# Mutating a minibinder against the PTS system fructose IIA component

The target is the PTS system fructose IIA component from Lancefieldella rimae.

Target sequence: MFDLLIVTHGNLGTEFLATLDLVYGKPNGWINACGFLAKQSPEELYAQVEDYVWQSRNRGGCLIVTDIPGGSPFLMSARAYKKFHDTIPVEVISGLNLGMLLEVASIQSEKTLSEAAEIACSSGMQSVRSLFTQLDL

Starting binder: MKLTKEEEEEFRKILKDIHENHPDEFNEKVAEALRENPRRSDFLTEAVLNDDEEMLEPLKGYRI

All structures and outcomes here are computational predictions, and none comes from an assay.

## Round 1: V48N+Y62K+R63K

Applied to the starting binder, V48N+Y62K+R63K is predicted to be strongly detrimental to binding. Originally, binder Val48 rests against Leu75, Ala78 and Arg79 on a target helix, while binder Tyr62 grazes the target's Pro42 and Ser72. Binder Arg63 hydrogen-bonds to the target backbone at Phe36, Leu37 and Gln40. The variant cannot be placed reliably, so its contacts are unknown, though asparagine seems ill suited to valine's largely nonpolar site.

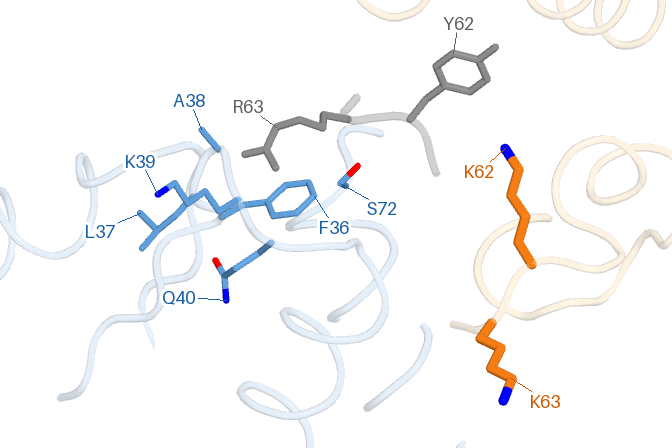
R63K and Y62K overlaid on the earlier pose near target Phe36, Gln40 and Ser72, with old side chains gray, new ones orange and target residues blue. Throughout, dashed lines are the polar contacts of just the one model drawn; the description keeps to bonds found in a majority of the models.

## Round 2: L49Y+D51S+I64F

For L49Y+D51S+I64F, the predicted verdict is an impaired binder. In the current lead, still the starting design, Leu49 contacts target Ala78 and Tyr81, Asp51 forms a salt bridge with target Lys82, and the backbone of Ile64 hydrogen-bonds to target His9 and Ser72. Serine removes the bridge's negative charge and both aromatics add bulk, but the variant's position is too uncertain to show which matters.

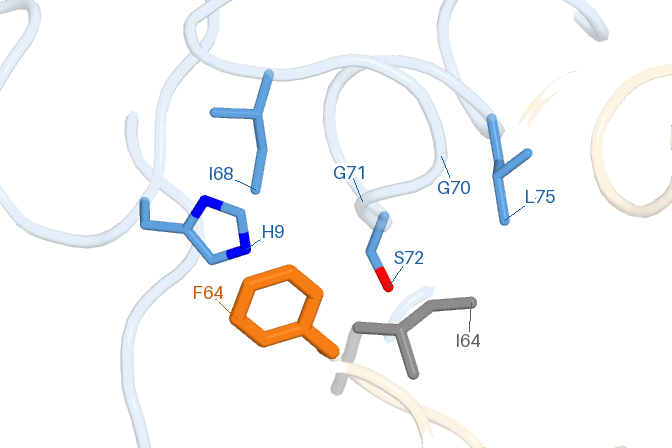
I64F beside target His9, Gly71 and Ser72.

## Round 3: L44M+V48Q+I64T

L44M+V48Q+I64T is called as much worse in the prediction. Binder Leu44 only brushes target Gly70 and Leu75 beforehand, and no dependable complex emerges afterward. A polar amide again replaces Val48, a plausible cost, although the accompanying mutations could contribute.

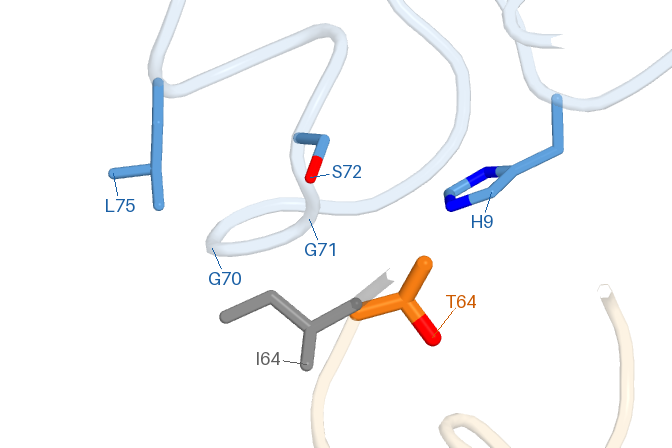
I64T near target His9, Ser72 and Leu75.

## Round 4: L49F

What L49F produces, in the model, is weaker binding. This isolates the binder residue that meets target Ala78 and Tyr81, and the binding mode becomes uncertain. Phenylalanine is hydrophobic too, so the site probably cares about shape, favoring leucine over a broad, rigid ring.

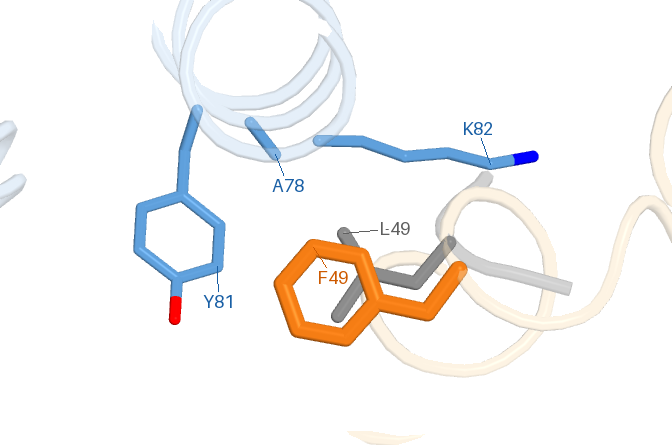
L49F beside target Ala78, Tyr81 and Lys82.

## Round 5: V48D+Y62L

With V48D+Y62L, the predicted association seems to deteriorate sharply. Aspartate might appear a good partner for target Arg79, but binder Val48 also covers target Leu75 and Ala78, where burying a charge would be costly. That remains an inference, since the variant has no trustworthy placement and Tyr62 changes too.

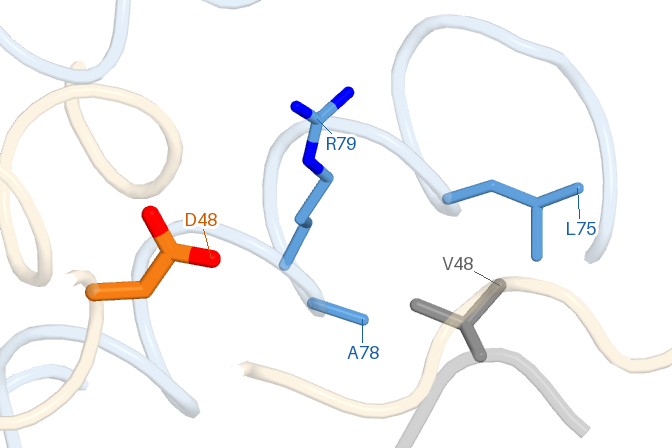
V48D overlaid on the earlier pose by target Leu75, Ala78 and Arg79.

## Round 6: I14M

If I14M is made, binding is predicted to be better. Neither side chain at this position in the binder's first helix keeps contact with the target, but binder Leu34 now reaches target Gly70. Flexible methionine may subtly adjust how the binder's helices sit together. This variant becomes the current lead.

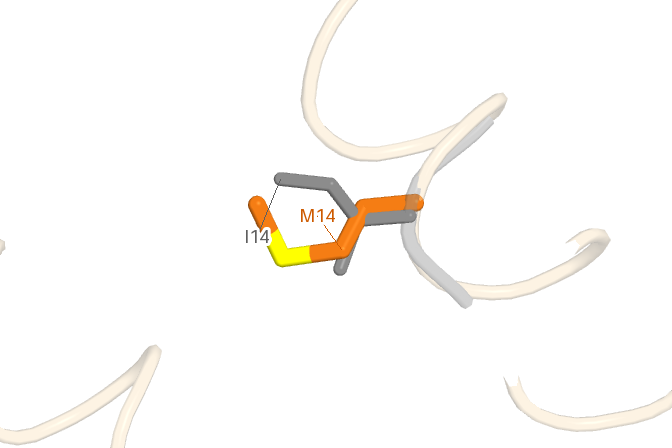
I14M, with no target residue close enough to draw.

## Round 7: L34N+L49E

Applied to the current lead, L34N+L49E is predicted to be highly detrimental. Binder Leu34 lies against target Gly70, and Leu49 against target Ala78 and Tyr81. Polar replacements would be expected to weaken both nonpolar contacts, and the model cannot settle on a complex.

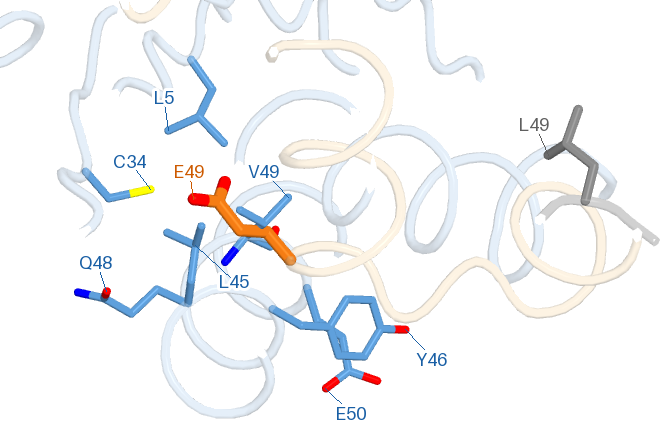
L49E overlaid on the earlier pose, with target Leu45, Tyr46 and Val49 among the residues drawn.

## Round 8: L44Y+L49E+I64T

The computed verdict on L44Y+L49E+I64T is a severely impaired binder. Binder Leu44, which now contacts target Leu75, gives way to a larger ring, while Leu49 gains a charge and Ile64 a hydroxyl. The resulting arrangement is unreliable. Glutamate at 49 is a suspect, but I64T has also appeared in an earlier steep drop.

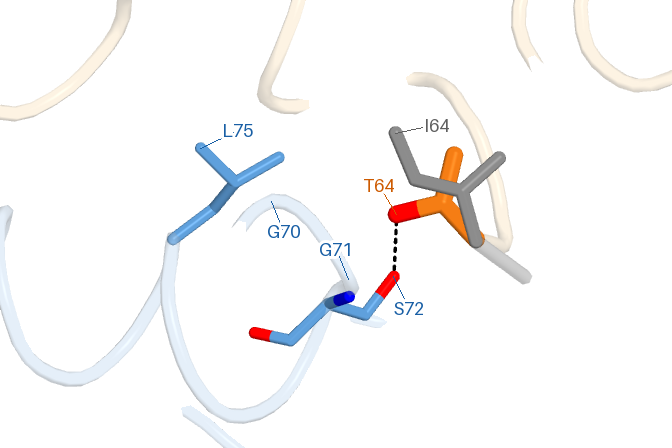
I64T near target Gly70, Gly71, Ser72 and Leu75.

## Round 9: L44V+R63Y

For L44V+R63Y, the predicted call is worse. Binder Val44 still touches target Leu75. Tyr63 spreads across target His9, Phe36, Leu37 and Ala38 and bonds to the Phe36 backbone, but lacks arginine's hydrogen bonds to Leu37 and Gln40. Binder Leu34, Ser41 and Ile64 also lose packing against the target's Pro69–Gly71 loop. The ring's extra surface apparently does not repay these losses.

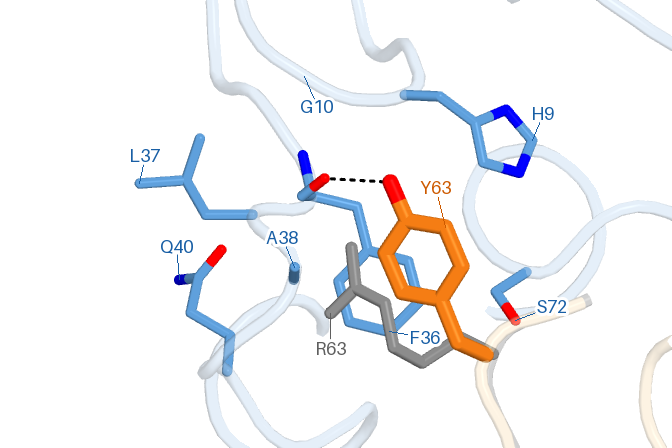
R63Y among target His9, Phe36, Leu37 and Ala38.

## Round 10: L49K

L49K is expected to produce much weaker binding, and leaves no credible docked structure. Lysine brings a charge to leucine's site on target Ala78 and Tyr81, near target Lys82. Since the glutamate variants also fare badly, loss of hydrophobic fit is a likelier explanation than charge repulsion alone.

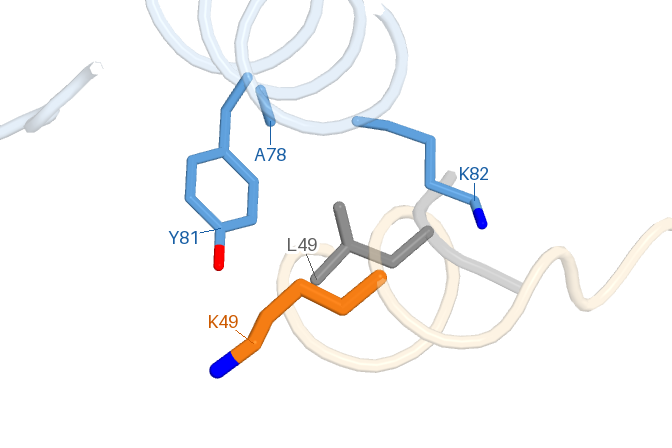
L49K beside target Ala78, Tyr81 and Lys82.

## Round 11: R63M+I64N

With R63M+I64N, the modelled association seems to deteriorate. Binder Met63 lies against target Phe36, Leu37 and Ala38, but its side chain cannot donate hydrogen bonds as arginine's does. Binder Asn64 preserves the backbone bonds to target His9 and Ser72 and adds a bond to the Gly70 backbone. The losses at 63 plausibly outweigh that gain.

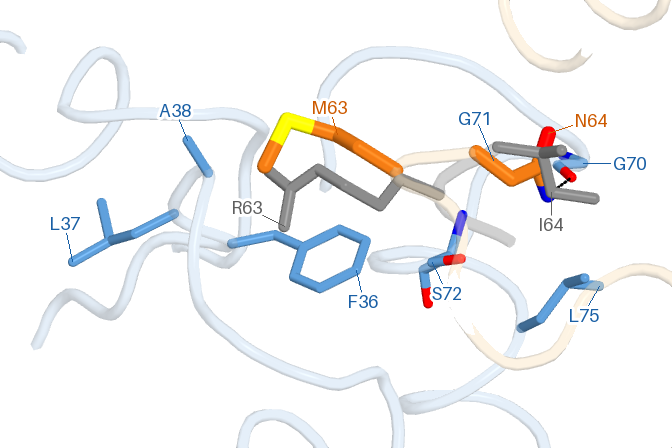
I64N and R63M near target Phe36, Ala38, Gly70 and Ser72.

## Round 12: E9K+R39G+S41A

If E9K+R39G+S41A is made, predicted binding is much better. Binder positions 9 and 39 stay clear of lasting target contact. Ala41 gives up serine's hydrogen bond to the backbone of target Pro69 and only skims Pro69 and Gly70.

Elsewhere, binder Tyr62 settles against target Gly71, bonds to the Gly70 backbone and uses its own backbone to bond to Ser72. Binder Leu34, Val48 and Leu49 each lose some packing. The better-seated tail may explain the gain, though no single mutation can be credited. All three pass into the current lead.

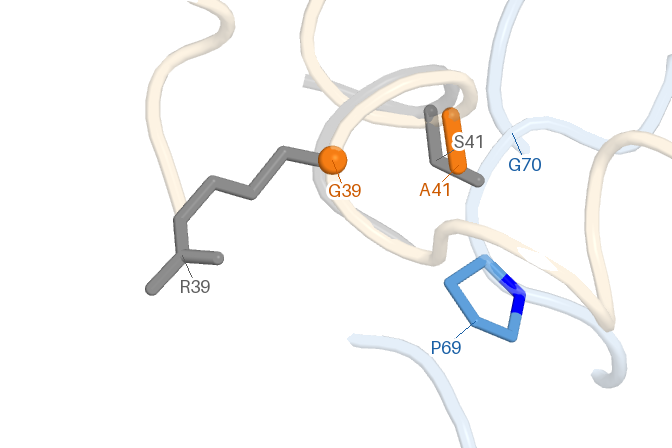
S41A and R39G with target Pro69 and Gly70.

## Round 13: T45A+R63H+I64A

T45A+R63H+I64A is predicted to be strongly detrimental to binding. Binder Ala45 still touches target Phe74, and Ala64 retains the backbone bonds to target His9 and Ser72. In the current lead, Arg63 bonds to the target backbone at Leu37, Ala38 and Gln40, whereas the shorter histidine keeps only the Leu37 bond. Binder Leu49 also leaves target Ala78. Despite small gains elsewhere, lost reach and smaller side chains may together loosen the fit.

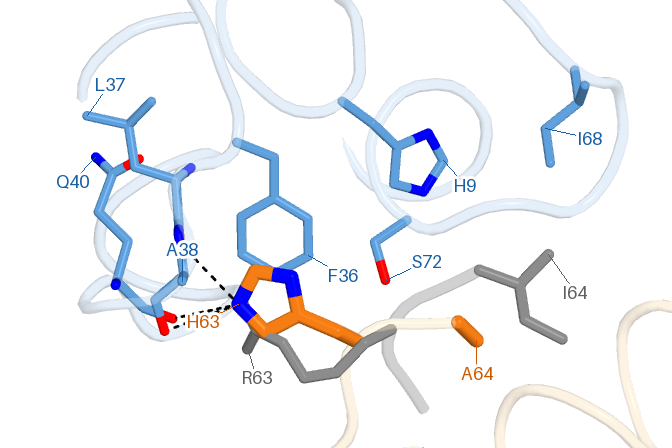
R63H and I64A near target His9, Leu37, Gln40 and Ser72.

## Round 14: I18L+R63K

The predicted verdict for I18L+R63K is an equivalent binder, and the current lead stays. Binder position 18 has no persistent target contact either way. Lys63 keeps hydrogen bonds to the backbone of target Ala38 and Gln40 but drops those to His9 and Leu37, along with the Phe36 contact. A long, positive donor seems to do part of arginine's job, and new packing by binder Leu34, Ala41 and Leu59 may compensate.

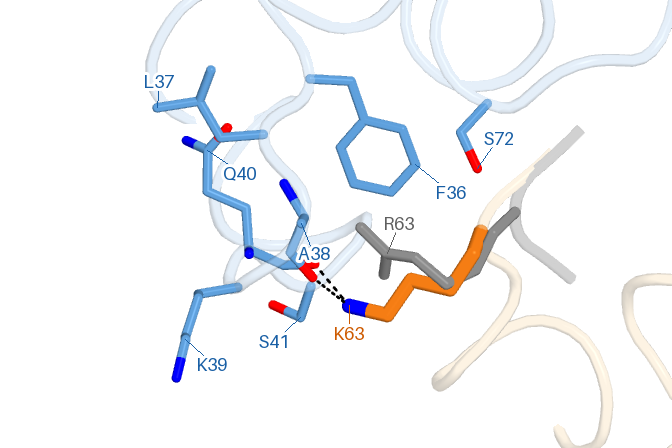
R63K beside target Phe36, Leu37, Ala38 and Gln40.

## Round 15: Y62F+R63K

Y62F+R63K draws a computed call of worse. Binder Lys63 again bonds to target Ala38 and Gln40. Phe62 retains contact with target Gly71 and Leu75 and the backbone bond to Ser72, but without a hydroxyl it loses the bond to Gly70. Comparison with round 14 suggests that this hydroxyl matters, although I18L may have helped there.

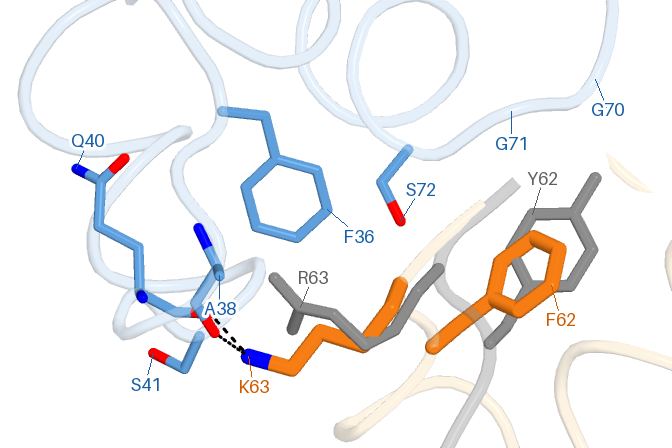
R63K and Y62F near target Ala38, Gln40, Gly70 and Ser72.

## Round 16: A47V+P58I

What A47V+P58I produces is tighter predicted binding, and the pair joins the current lead. Neither binder position, in the third and fourth helices respectively, engages the target consistently. Binder Val48 regains target Ala78, while Arg63 loses its backbone bond to target His9. These contacts hardly explain the gain, which may come from the binder's internal packing.

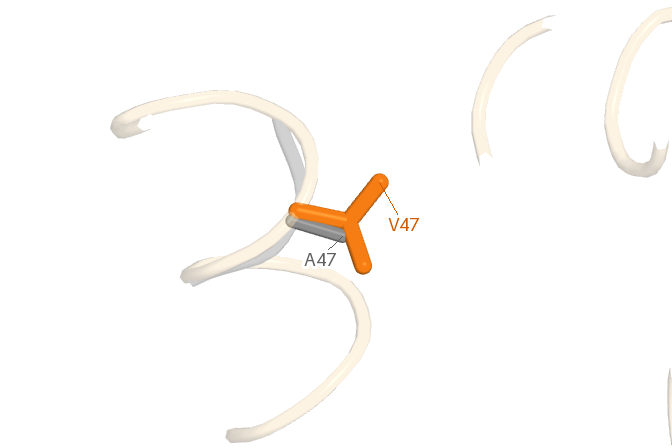
A47V, with no target residue near enough to show.

## Round 17: R63S

With R63S, the computed association seems to deteriorate. Binder Ser63 touches target Phe36 and Pro42 but makes none of arginine's bonds to the backbone of Leu37, Ala38 and Gln40. Binder Tyr62 also loses its bond to target Ser72. This isolated change suggests that polarity is insufficient without the length to reach the target loop.

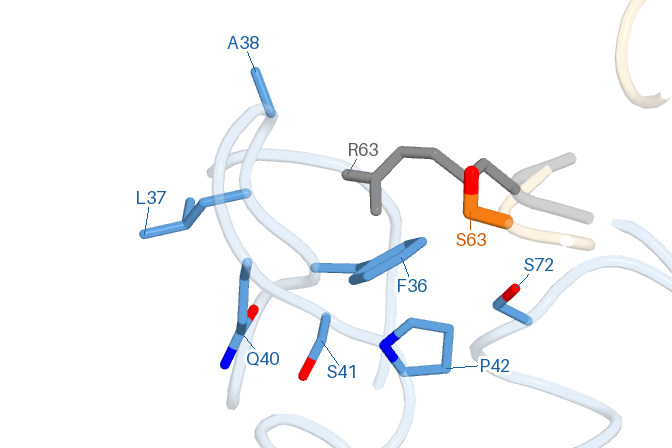
R63S near target Phe36, Gln40 and Pro42.

## Round 18: L49E+D51E

If L49E+D51E is made, binding is expected to be far poorer. Binder Glu49 gives up packing with target Ala78 and Tyr81, leaving a bond from its backbone to Lys82. Glu51 keeps aspartate's charge yet loses the Lys82 salt bridge, so geometry probably matters as well. Binder Val48 slips from target Ala78 and Tyr62 loses its Ser72 bond, though Arg63 regains His9.

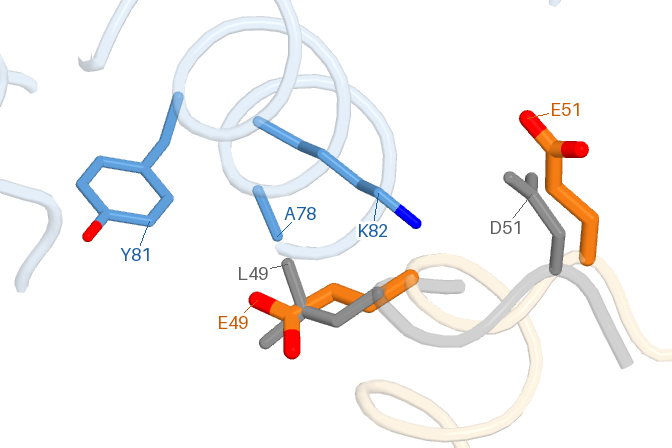
L49E and D51E beside target Ala78, Tyr81 and Lys82.

## Round 19: A41T

Applied to the current lead, A41T is predicted to be neutral and is not kept. Binder Ala41 rests on target Pro69, and threonine extends that contact to Gly70 without restoring the hydrogen bond serine once made. The site appears to tolerate either small side chain.

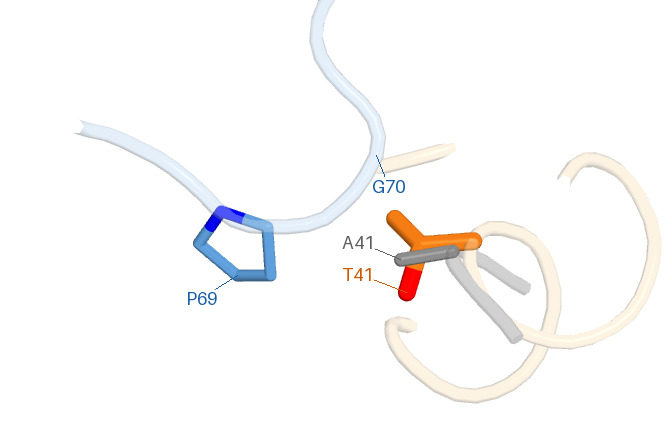
A41T beside target Pro69 and Gly70.

## What the target wants from a binder

The best design is the round 16 variant, carrying E9K+I14M+R39G+S41A+A47V+P58I. It has a confidently modelled interface and is predicted to bind far better than the starting binder.

Final sequence: MKLTKEEEKEFRKMLKDIHENHPDEFNEKVAEALRENPGRADFLTEVVLNDDEEMLEILKGYRI

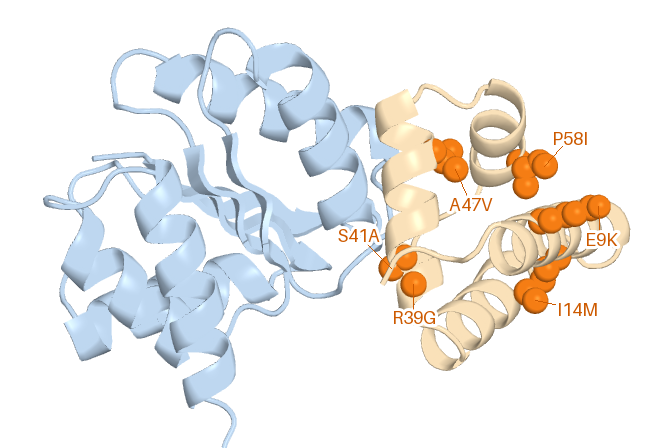
The whole final complex, with the target pale blue, the binder pale orange and side chains that differ from the start as orange spheres.

Against the target helix, the predictions favor a compact, largely nonpolar face: binder Leu44 on target Leu75, Thr45 on Phe74, Val48 on Leu75, Ala78 and Arg79, and Leu49 on Ala78 and Tyr81. Binder Asp51 borders this patch by pairing with target Lys82, and a small residue at binder position 41 suits target Pro69.

In the binder's tail, they favor hydrogen bonding. Tyr62 offers a ring to target Gly71 and Leu75 and a hydroxyl to Gly70. Position 63 wants a long, positive donor for the target backbone from Leu37 to Gln40, with arginine making the fullest connection. Ile64 holds target His9 and Ser72 through its backbone, though its side-chain preference is never isolated.

The predictions argue against charged or aromatic residues at binder position 49, short or uncharged ones at 63 and, on evidence from combined mutations only, polar ones at 48. They favor preserving these anchors while varying the positions around and behind them, since most of the retained mutations make no lasting contact with the target.